Client: The target is a phage head closure protein from Pedomonas, possibly just one domain of it: MTGAEFLGRMRERVTFEAFTGLDDGLGGVTRGWRRVANGWAAIEMVAVKEETVAQQHARAIRYRLVARKPPGLNPGWRVRWRNRLLGITALADVDGRPELVLLQAREETVS

The starting minibinder is: SAEDLSERDRREVRRRLEDVFEEARRRGAFDSRTFDRLLDAYNRYDIPPPEALVNGPPRARLSRDQREYRDRLFREFEDSLDEFDRRRR

Predicted complex (target, then binder):
Amino acid sequence: MTGAEFLGRMRERVTFEAFTGLDDGLGGVTRGWRRVANGWAAIEMVAVKEETVAQQHARAIRYRLVARKPPGLNPGWRVRWRNRLLGITALADVDGRPELVLLQAREETVS
Amino acid sequence: SAEDLSERDRREVRRRLEDVFEEARRRGAFDSRTFDRLLDAYNRYDIPPPEALVNGPPRARLSRDQREYRDRLFREFEDSLDEFDRRRR
């Protein structure tokens, strides 16, 4: 799939979430992932790759996404898409399009 | 945000977005700011941006007059959407 064909498919609704580990000074308050922006994204699944790690094999579903770059975006954020949570593994510029970002992401296990 | 737009209202907003996009493209007033403002509006009204916009015309470097035209175009557009939003209240 060409880059132009992929970009033209910005039809998936996503939510960007940031982890806010800061808390009040007085004890536990809900901390965690906070929704910080919505967007439209082009999303494609990259081939499932079996990963071998010390004690077990795991299958990781990887994704490539293109979206409008929300202010403050960094690799510590994640993307919520439908019933999935996608951890960002890489950020890249989109050639000639400073308003967009290319994301590589991996599906996270939802507990 | 454009929570719970009716289908009729969504079609009208989409039409206005398409008109603004086409006018900006026709007049050569399509720079990075034009692209960003259009994407923001599509996002705000929960309407997927069209392929023609996302893969759209080359970003132009605008003259002062073109930037003023673009700003007027989008001000008029955004005012029309503000009126639209007020009717929904």
């Amino acid at each position: 799939m060409t880059g132009a064909e992929f970009l033209g498919r910005m039809r998936e609704r996503v939510t960007f979430e940031a982890f806010t580990g800061l808390d009040d000074g007085l004890g536990g308050v809900t901390r965690g992932w906070r929704r910080v922006a919505n967007g439209w994204a082009a999303i494609e699944m990259v081939a499932v790759k079996e990963e071998t790690v010390a004690q077990q094999h795991a299958r990781a579903i990887r994704y490539r996404l293109v979206a409008r770059k929300p202010p403050g975006l960094n690799p510590g954020w994640r993307v919520r898409w439908r019933n999935r949570l996608l951890g960002i593994t890489a950020l890249a510029d989109v050639d000639g399009r400073p308003e967009l970002v290319l994301l590589q992401a991996r599906e996270e296990t939802v507990s | 945000s454009a929570e719970d737009l009716s289908e009729r209202d969504r079609r009208e907003v989409r039409r206005r977005l398409e008109d603004v996009f086409e006018e900006a493209r026709r007049r050569g007033a399509f720079d990075s700011r034009t692209f960003d403002r259009l994407l923001d509006a599509y996002n705000r009204y929960d309407i997927p941006p069209p392929e023609a916009l996302v893969n759209g015309p080359p970003r132009a470097r605008l003259s002062r007059d073109q930037r003023e035209y673009r700003d007027r175009l989008f001000r008029e557009f955004e005012d029309s959407l503000d009126e639209f939003d007020r009717r929904r209240r």

Consultant: All structures and changes in binding here are computed, not measured.

Client: What happens to the binder with Ser32→His, Asp40→Trp and Val54→Ile?

Consultant: Ser32 hydrogen-bonds to the target's Glu99, Asp40 forms a salt bridge with its Arg68, and Val54 rests against its Leu7 and Met10. The mutant is predicted to be severely damaging. No reliable complex emerges, perhaps because all three side chains grow and an acid facing arginine disappears.

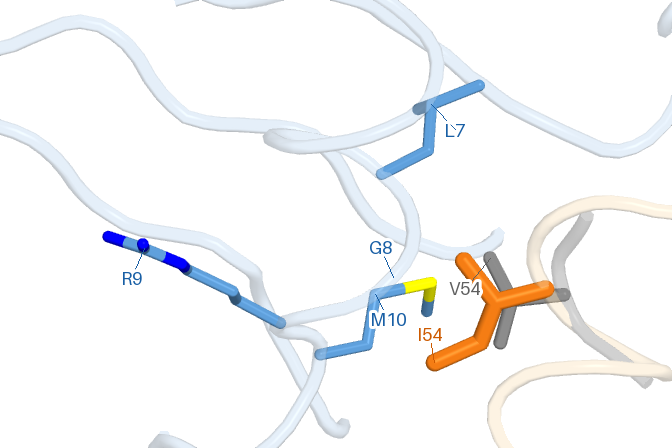
Val54→Ile overlaid on the earlier pose near target Leu7 and Met10, with the old side chain gray, the new one orange and target residues blue. Dashes in these pictures mark polar contacts in a single prediction; the text counts only contacts that most of the models share.

Client: How about Asp46→Tyr with Arg59→Asp?

Consultant: These loop residues form salt bridges, Asp46 with target Arg13 and Arg59 with target Glu99, though Arg59 also lies near the target's like-charged Arg97. I expect a much weaker binder. Its placement is uncertain, but neither bridge could survive, and Asp59 might repel Glu99.

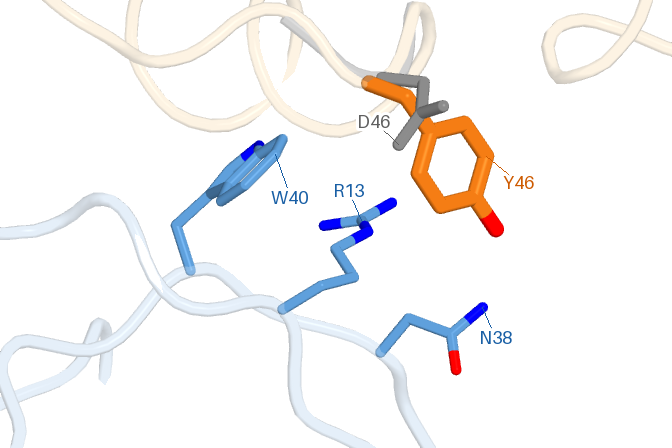
Asp46→Tyr overlaid on the earlier pose, with target Arg13, Asn38 and Trp40.

Client: And Phe35→Lys with Ile47→Phe?

Consultant: Phe35 lies against the target's Glu99 and Leu100, while Ile47's backbone hydrogen-bonds to its Trp40. The predicted effect is strongly negative, with no dependable binding mode. Lysine may be a poor neighbor for greasy Leu100, or the new ring may disturb the binder's loop.

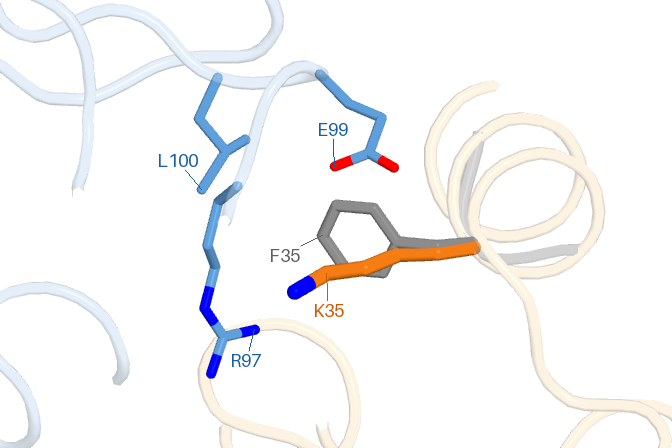
Phe35→Lys overlaid on the earlier pose, with target Arg97, Glu99 and Leu100.

Client: What of Phe35→Trp, Asp40→Met and Arg59→Gln?

Consultant: Phe35 covers target Glu99 and Leu100, Asp40 pairs with target Arg68, and Arg59 with Glu99. Together the edits are expected to hurt badly. The complex becomes uncertain, plausibly because neutral side chains cannot keep those salt bridges and tryptophan needs more room.

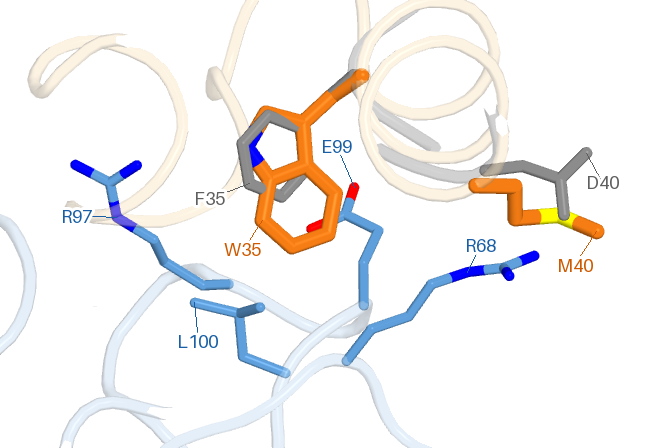
Phe35→Trp and Asp40→Met overlaid on the earlier pose, with target Arg68, Arg97, Glu99 and Leu100.

Client: Suppose we take Asp46→Ile and Val54→Arg?

Consultant: Asp46 pairs with the target's Arg13. Val54 touches its Leu7 and Met10 and makes a backbone hydrogen bond to its Arg97. This mutant is predicted to be highly damaging and finds no convincing fit. It may suffer from swapping chemistries, offering hydrocarbon to an arginine and charge to a hydrophobic patch.

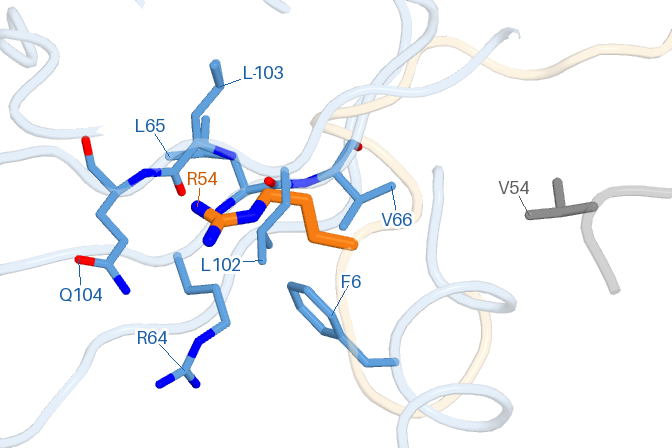
Val54→Arg overlaid on the earlier pose, with target residues including Phe6, Arg64 and Leu102.

Client: What do Ala41→Ile and Ala60→Pro do?

Consultant: Neither alanine, 41 in the second helix or 60 in a loop, consistently touches the target. The pair is predicted to be advantageous, and this becomes the best design so far. The new residues make no steady contact either, but the binder's Asp36 now leans on target Glu99, and its Arg59 on target Arg97. Proline may stiffen the loop, or isoleucine improve internal packing, though the contacts don't settle the cause.

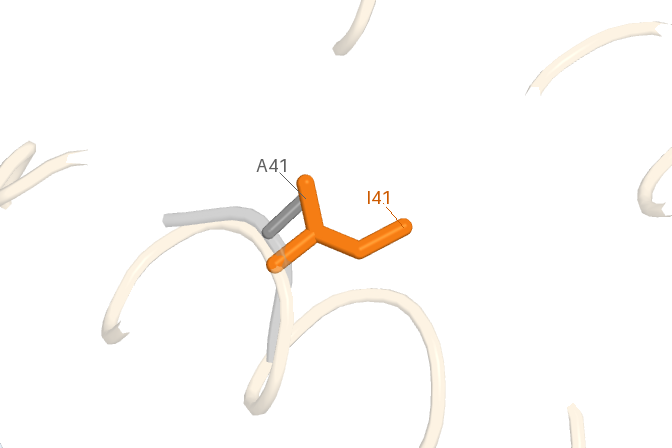
Ala41→Ile, with no target residue close enough to draw.

Client: Building on that, what about Leu39→Arg and Arg59→His?

Consultant: Leu39 lies against the target's Arg68, while Arg59 touches its Arg97 and pairs with its Glu99. A far weaker binder is expected. There is no trustworthy arrangement to inspect, but Arg39 could repel Arg68, and the shorter, mostly neutral histidine probably gives up the salt bridge.

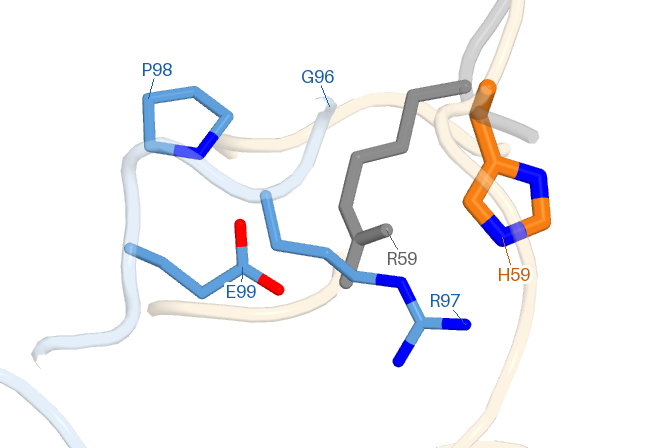
Arg59→His overlaid on the earlier pose, with target Gly96 through Glu99.

Client: How do Ser32→Trp, Ile47→Val and Glu51→Gln fare?

Consultant: Ser32 touches target Pro98 and hydrogen-bonds to Glu99. Ile47's backbone bonds to target Trp40, and Glu51 rests on target Gly8. The predicted effect is sharply negative, leaving the docking unresolved. Tryptophan in a serine's space is the most drastic edit, but the milder two cannot be cleared.

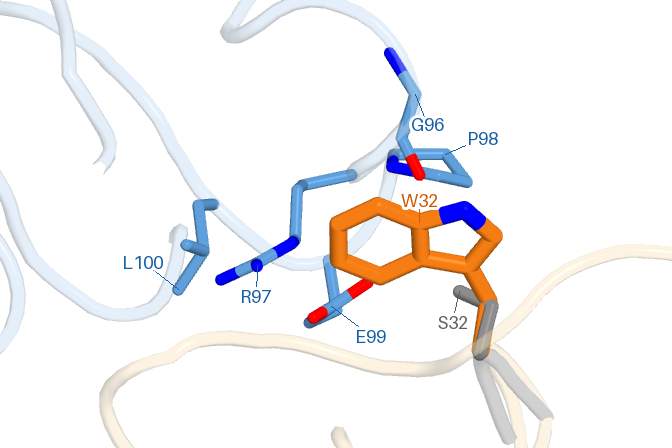
Ser32→Trp overlaid on the earlier pose, with target Gly96 through Leu100.

Client: What about Phe35→Leu, Asn55→Gln and Gly56→Phe?

Consultant: In the best design so far, Phe35 touches target Glu99, Asn55 only grazes target Ala4, Leu7, Gly8 and Arg97, and Gly56 has no lasting contact. These edits are expected to help greatly, and all three are carried forward.

Leu35 now rests against Arg97. Gln55 hydrogen-bonds to Ala4's backbone and lies against Gly8, and the backbones of Gln55 and Phe56 both bond to Arg97. The binder's Pro58 also settles against Arg97, while its Arg59 leaves that like charge. Glutamine's extra reach and a better-seated loop may explain the gain, but no edit can be credited alone.

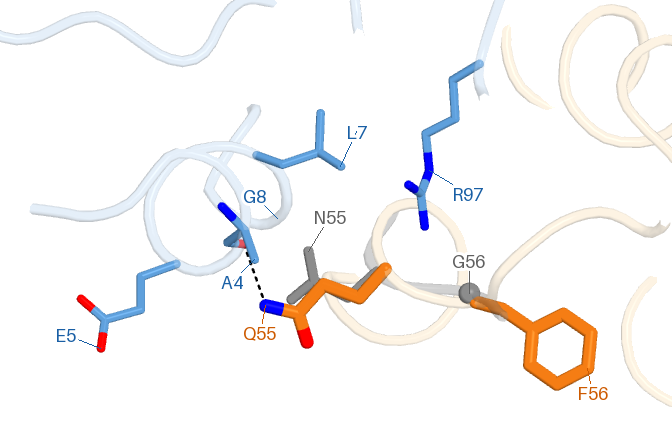
Asn55→Gln and Gly56→Phe, with target Ala4, Glu5, Leu7, Gly8 and Arg97.

Client: From there, what of Ser32→Lys, Asp40→Glu and Asn43→Gln?

Consultant: Ser32 touches the target's Pro98, Asp40 pairs with its Arg68, and Asn43 hydrogen-bonds to its Arg13 and Asn38's backbone. The mutant is expected to bind far more weakly, with no well-defined complex. Positions 40 and 43 keep their chemistry but lengthen, so reach may matter, unless the lysine is responsible.

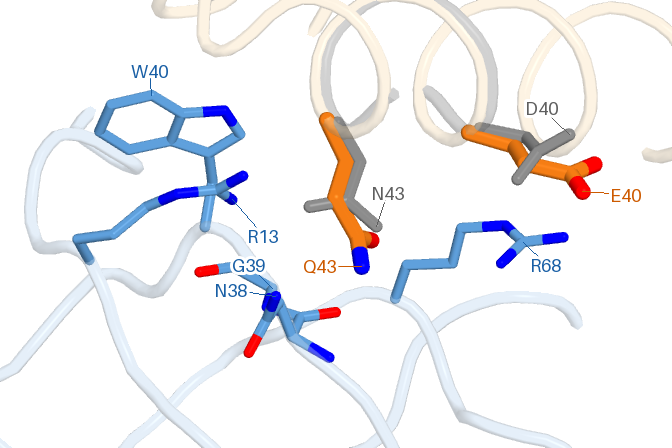
Asn43→Gln and Asp40→Glu overlaid on the earlier pose, with target residues including Arg13, Asn38 and Arg68.

Client: And Leu35→Gly with Pro49→Ala?

Consultant: Leu35 sits against target Arg97, and Pro49 against target Trp40. This pair is predicted to be very damaging, and the binder's position becomes unclear. Both edits remove contact surface, and glycine in a helix or a loop without its proline could also loosen the fold.

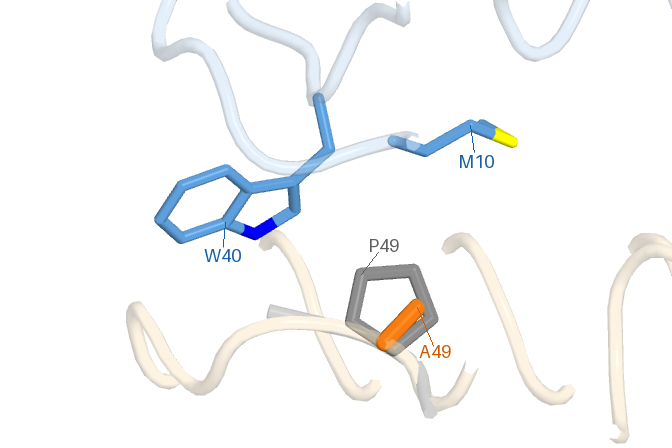
Pro49→Ala overlaid on the earlier pose, with target Met10 and Trp40.

Client: How about Asp36→Asn and Pro58→Val?

Consultant: Asp36 holds target Arg68 through a salt bridge and a backbone hydrogen bond, and touches target Glu99. Pro58 lies against target Arg97. The predicted effect is heavily negative. Asn36 still hydrogen-bonds to Arg68 and touches Glu99, but the salt bridge is gone. Val58 merely brushes target Gly96 and Arg97, and the binder's Leu35 loses Arg97. The grip on both arginines seems to slacken.

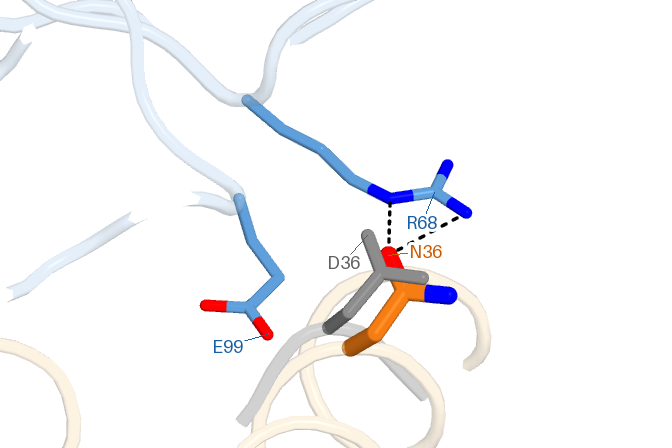
Asp36→Asn, with target Arg68 and Glu99.

Client: What happens with Asp36→Lys and Tyr42→Val?

Consultant: Asp36 pairs with the target's Arg68, while Tyr42 only skims its Trp40. I expect these edits to hurt considerably. No credible complex is modelled. Reversing the charge beside Arg68 is a likely cause, though valine could also weaken the helix.

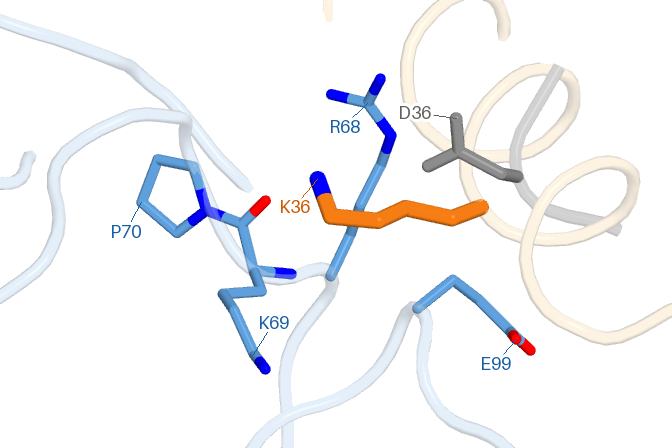
Asp36→Lys overlaid on the earlier pose, with target Arg68, Lys69, Pro70 and Glu99.

Client: And Asp36→Asn, Asn43→Asp and Phe77→Ile together?

Consultant: Asp36 bridges to target Arg68, Asn43 bonds to target Arg13 and Asn38, and Phe77, in the fourth helix, has no regular target contact. The result is expected to be a much weaker binder. Asp43 gains a salt bridge with Arg13 but drops the bond to Asn38's backbone, probably because it lacks an amide hydrogen to donate. Asn36 again hydrogen-bonds to Arg68 without a salt bridge, and the binder's Leu35 again loses Arg97. That repetition points toward the charge at 36, without proving it.

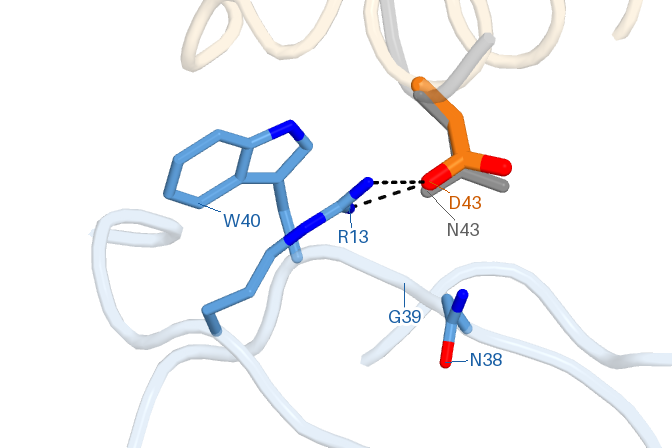
Asn43→Asp, with target Arg13, Asn38, Gly39 and Trp40.

Client: What about Leu35→Lys, Asp36→Leu and Asp40→Tyr?

Consultant: Leu35 touches the target's Arg97, and both aspartates pair with its Arg68. The combination is predicted to be seriously damaging and yields no reliable placement. Arg68 would lose its acidic partners, and the lysine might repel Arg97.

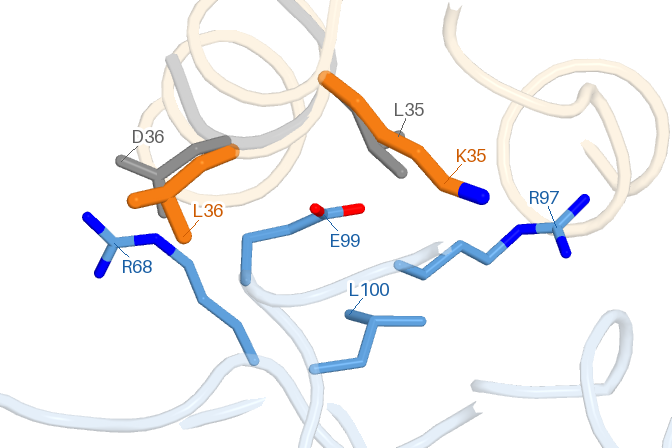
Asp36→Leu and Leu35→Lys overlaid on the earlier pose, with target Arg68, Arg97, Glu99 and Leu100.

Client: How do Asp36→Ser, Pro48→Lys and Val54→Thr turn out?

Consultant: Asp36 pairs with target Arg68, Pro48 rests on target Trp40, and Val54 nestles against target Leu7, Gly8 and Met10. They are expected to hurt substantially. The binding mode is uncertain, possibly because a charge and a rigid ring vanish while a hydroxyl enters a greasy patch.

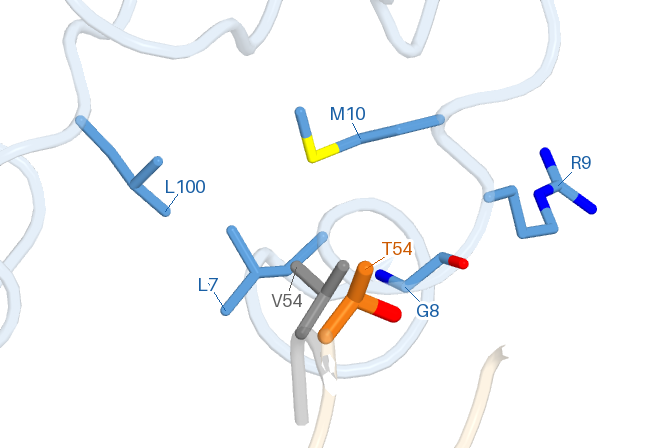
Val54→Thr overlaid on the earlier pose, with target Leu7 through Met10 and Leu100.

Client: What of Leu39→Asn with Asp46→Asn?

Consultant: Leu39 lies along the target's Arg68, and Asp46 pairs with its Arg13. The predicted effect is strongly negative, with no dependable complex. Asparagine presumably supplies neither leucine's nonpolar surface nor aspartate's charge.

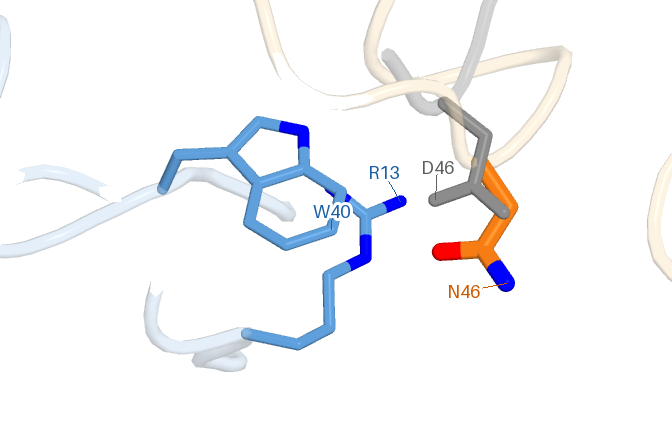
Asp46→Asn, with target Arg13 and Trp40.

Client: Which design is best overall?

Consultant: It combines Ala41→Ile and Ala60→Pro with Phe35→Leu, Asn55→Gln and Gly56→Phe. It is predicted to bind far more strongly than the starting design, through a confidently modelled interface. Its sequence is: SAEDLSERDRREVRRRLEDVFEEARRRGAFDSRTLDRLLDIYNRYDIPPPEALVQFPPRPRLSRDQREYRDRLFREFEDSLDEFDRRRR

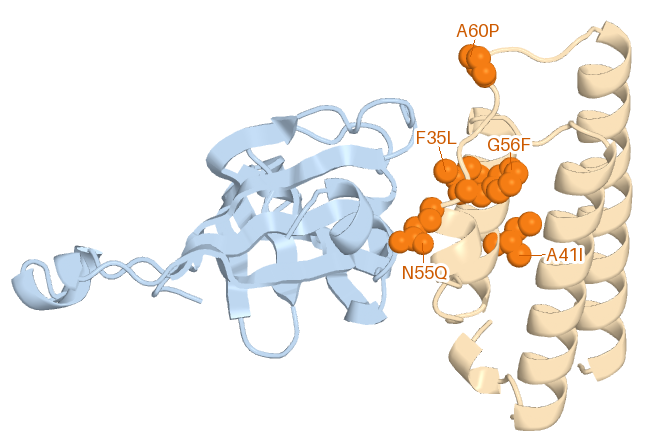
The whole final complex, with the target pale blue, the binder pale orange and side chains that differ from the start as orange spheres.

Client: So what does this target want from a binder?

Consultant: The predictions favor short acids facing its arginines: binder Asp36 and Asp40 at Arg68, with Leu39 alongside, and Asp46 at Arg13. The amide of binder Asn43 links Arg13 to the target's Asn38.

Target Arg97 is met differently, by nonpolar Leu35 and Pro58 and by backbone hydrogen bonds from binder positions 54 to 56. Target Trp40 takes Pro48, Pro49 and the backbone of Ile47. Along the target's first helix and the loop after it, the predictions favor compact, hydrophobic Val54 at Leu7 and Met10, Glu51 at Gly8, and Gln55 reaching Ala4. A small Ser32 suits target Pro98, and Ile41 and Pro60 may support the interface indirectly.

They disfavor neutralizing or reversing the aspartates, putting positive charge at 35 or 39, enlarging 32, making 54 polar, and replacing the contacting prolines. Since every mutant combines edits, these preferences are inferences from groups, not verdicts on single residues.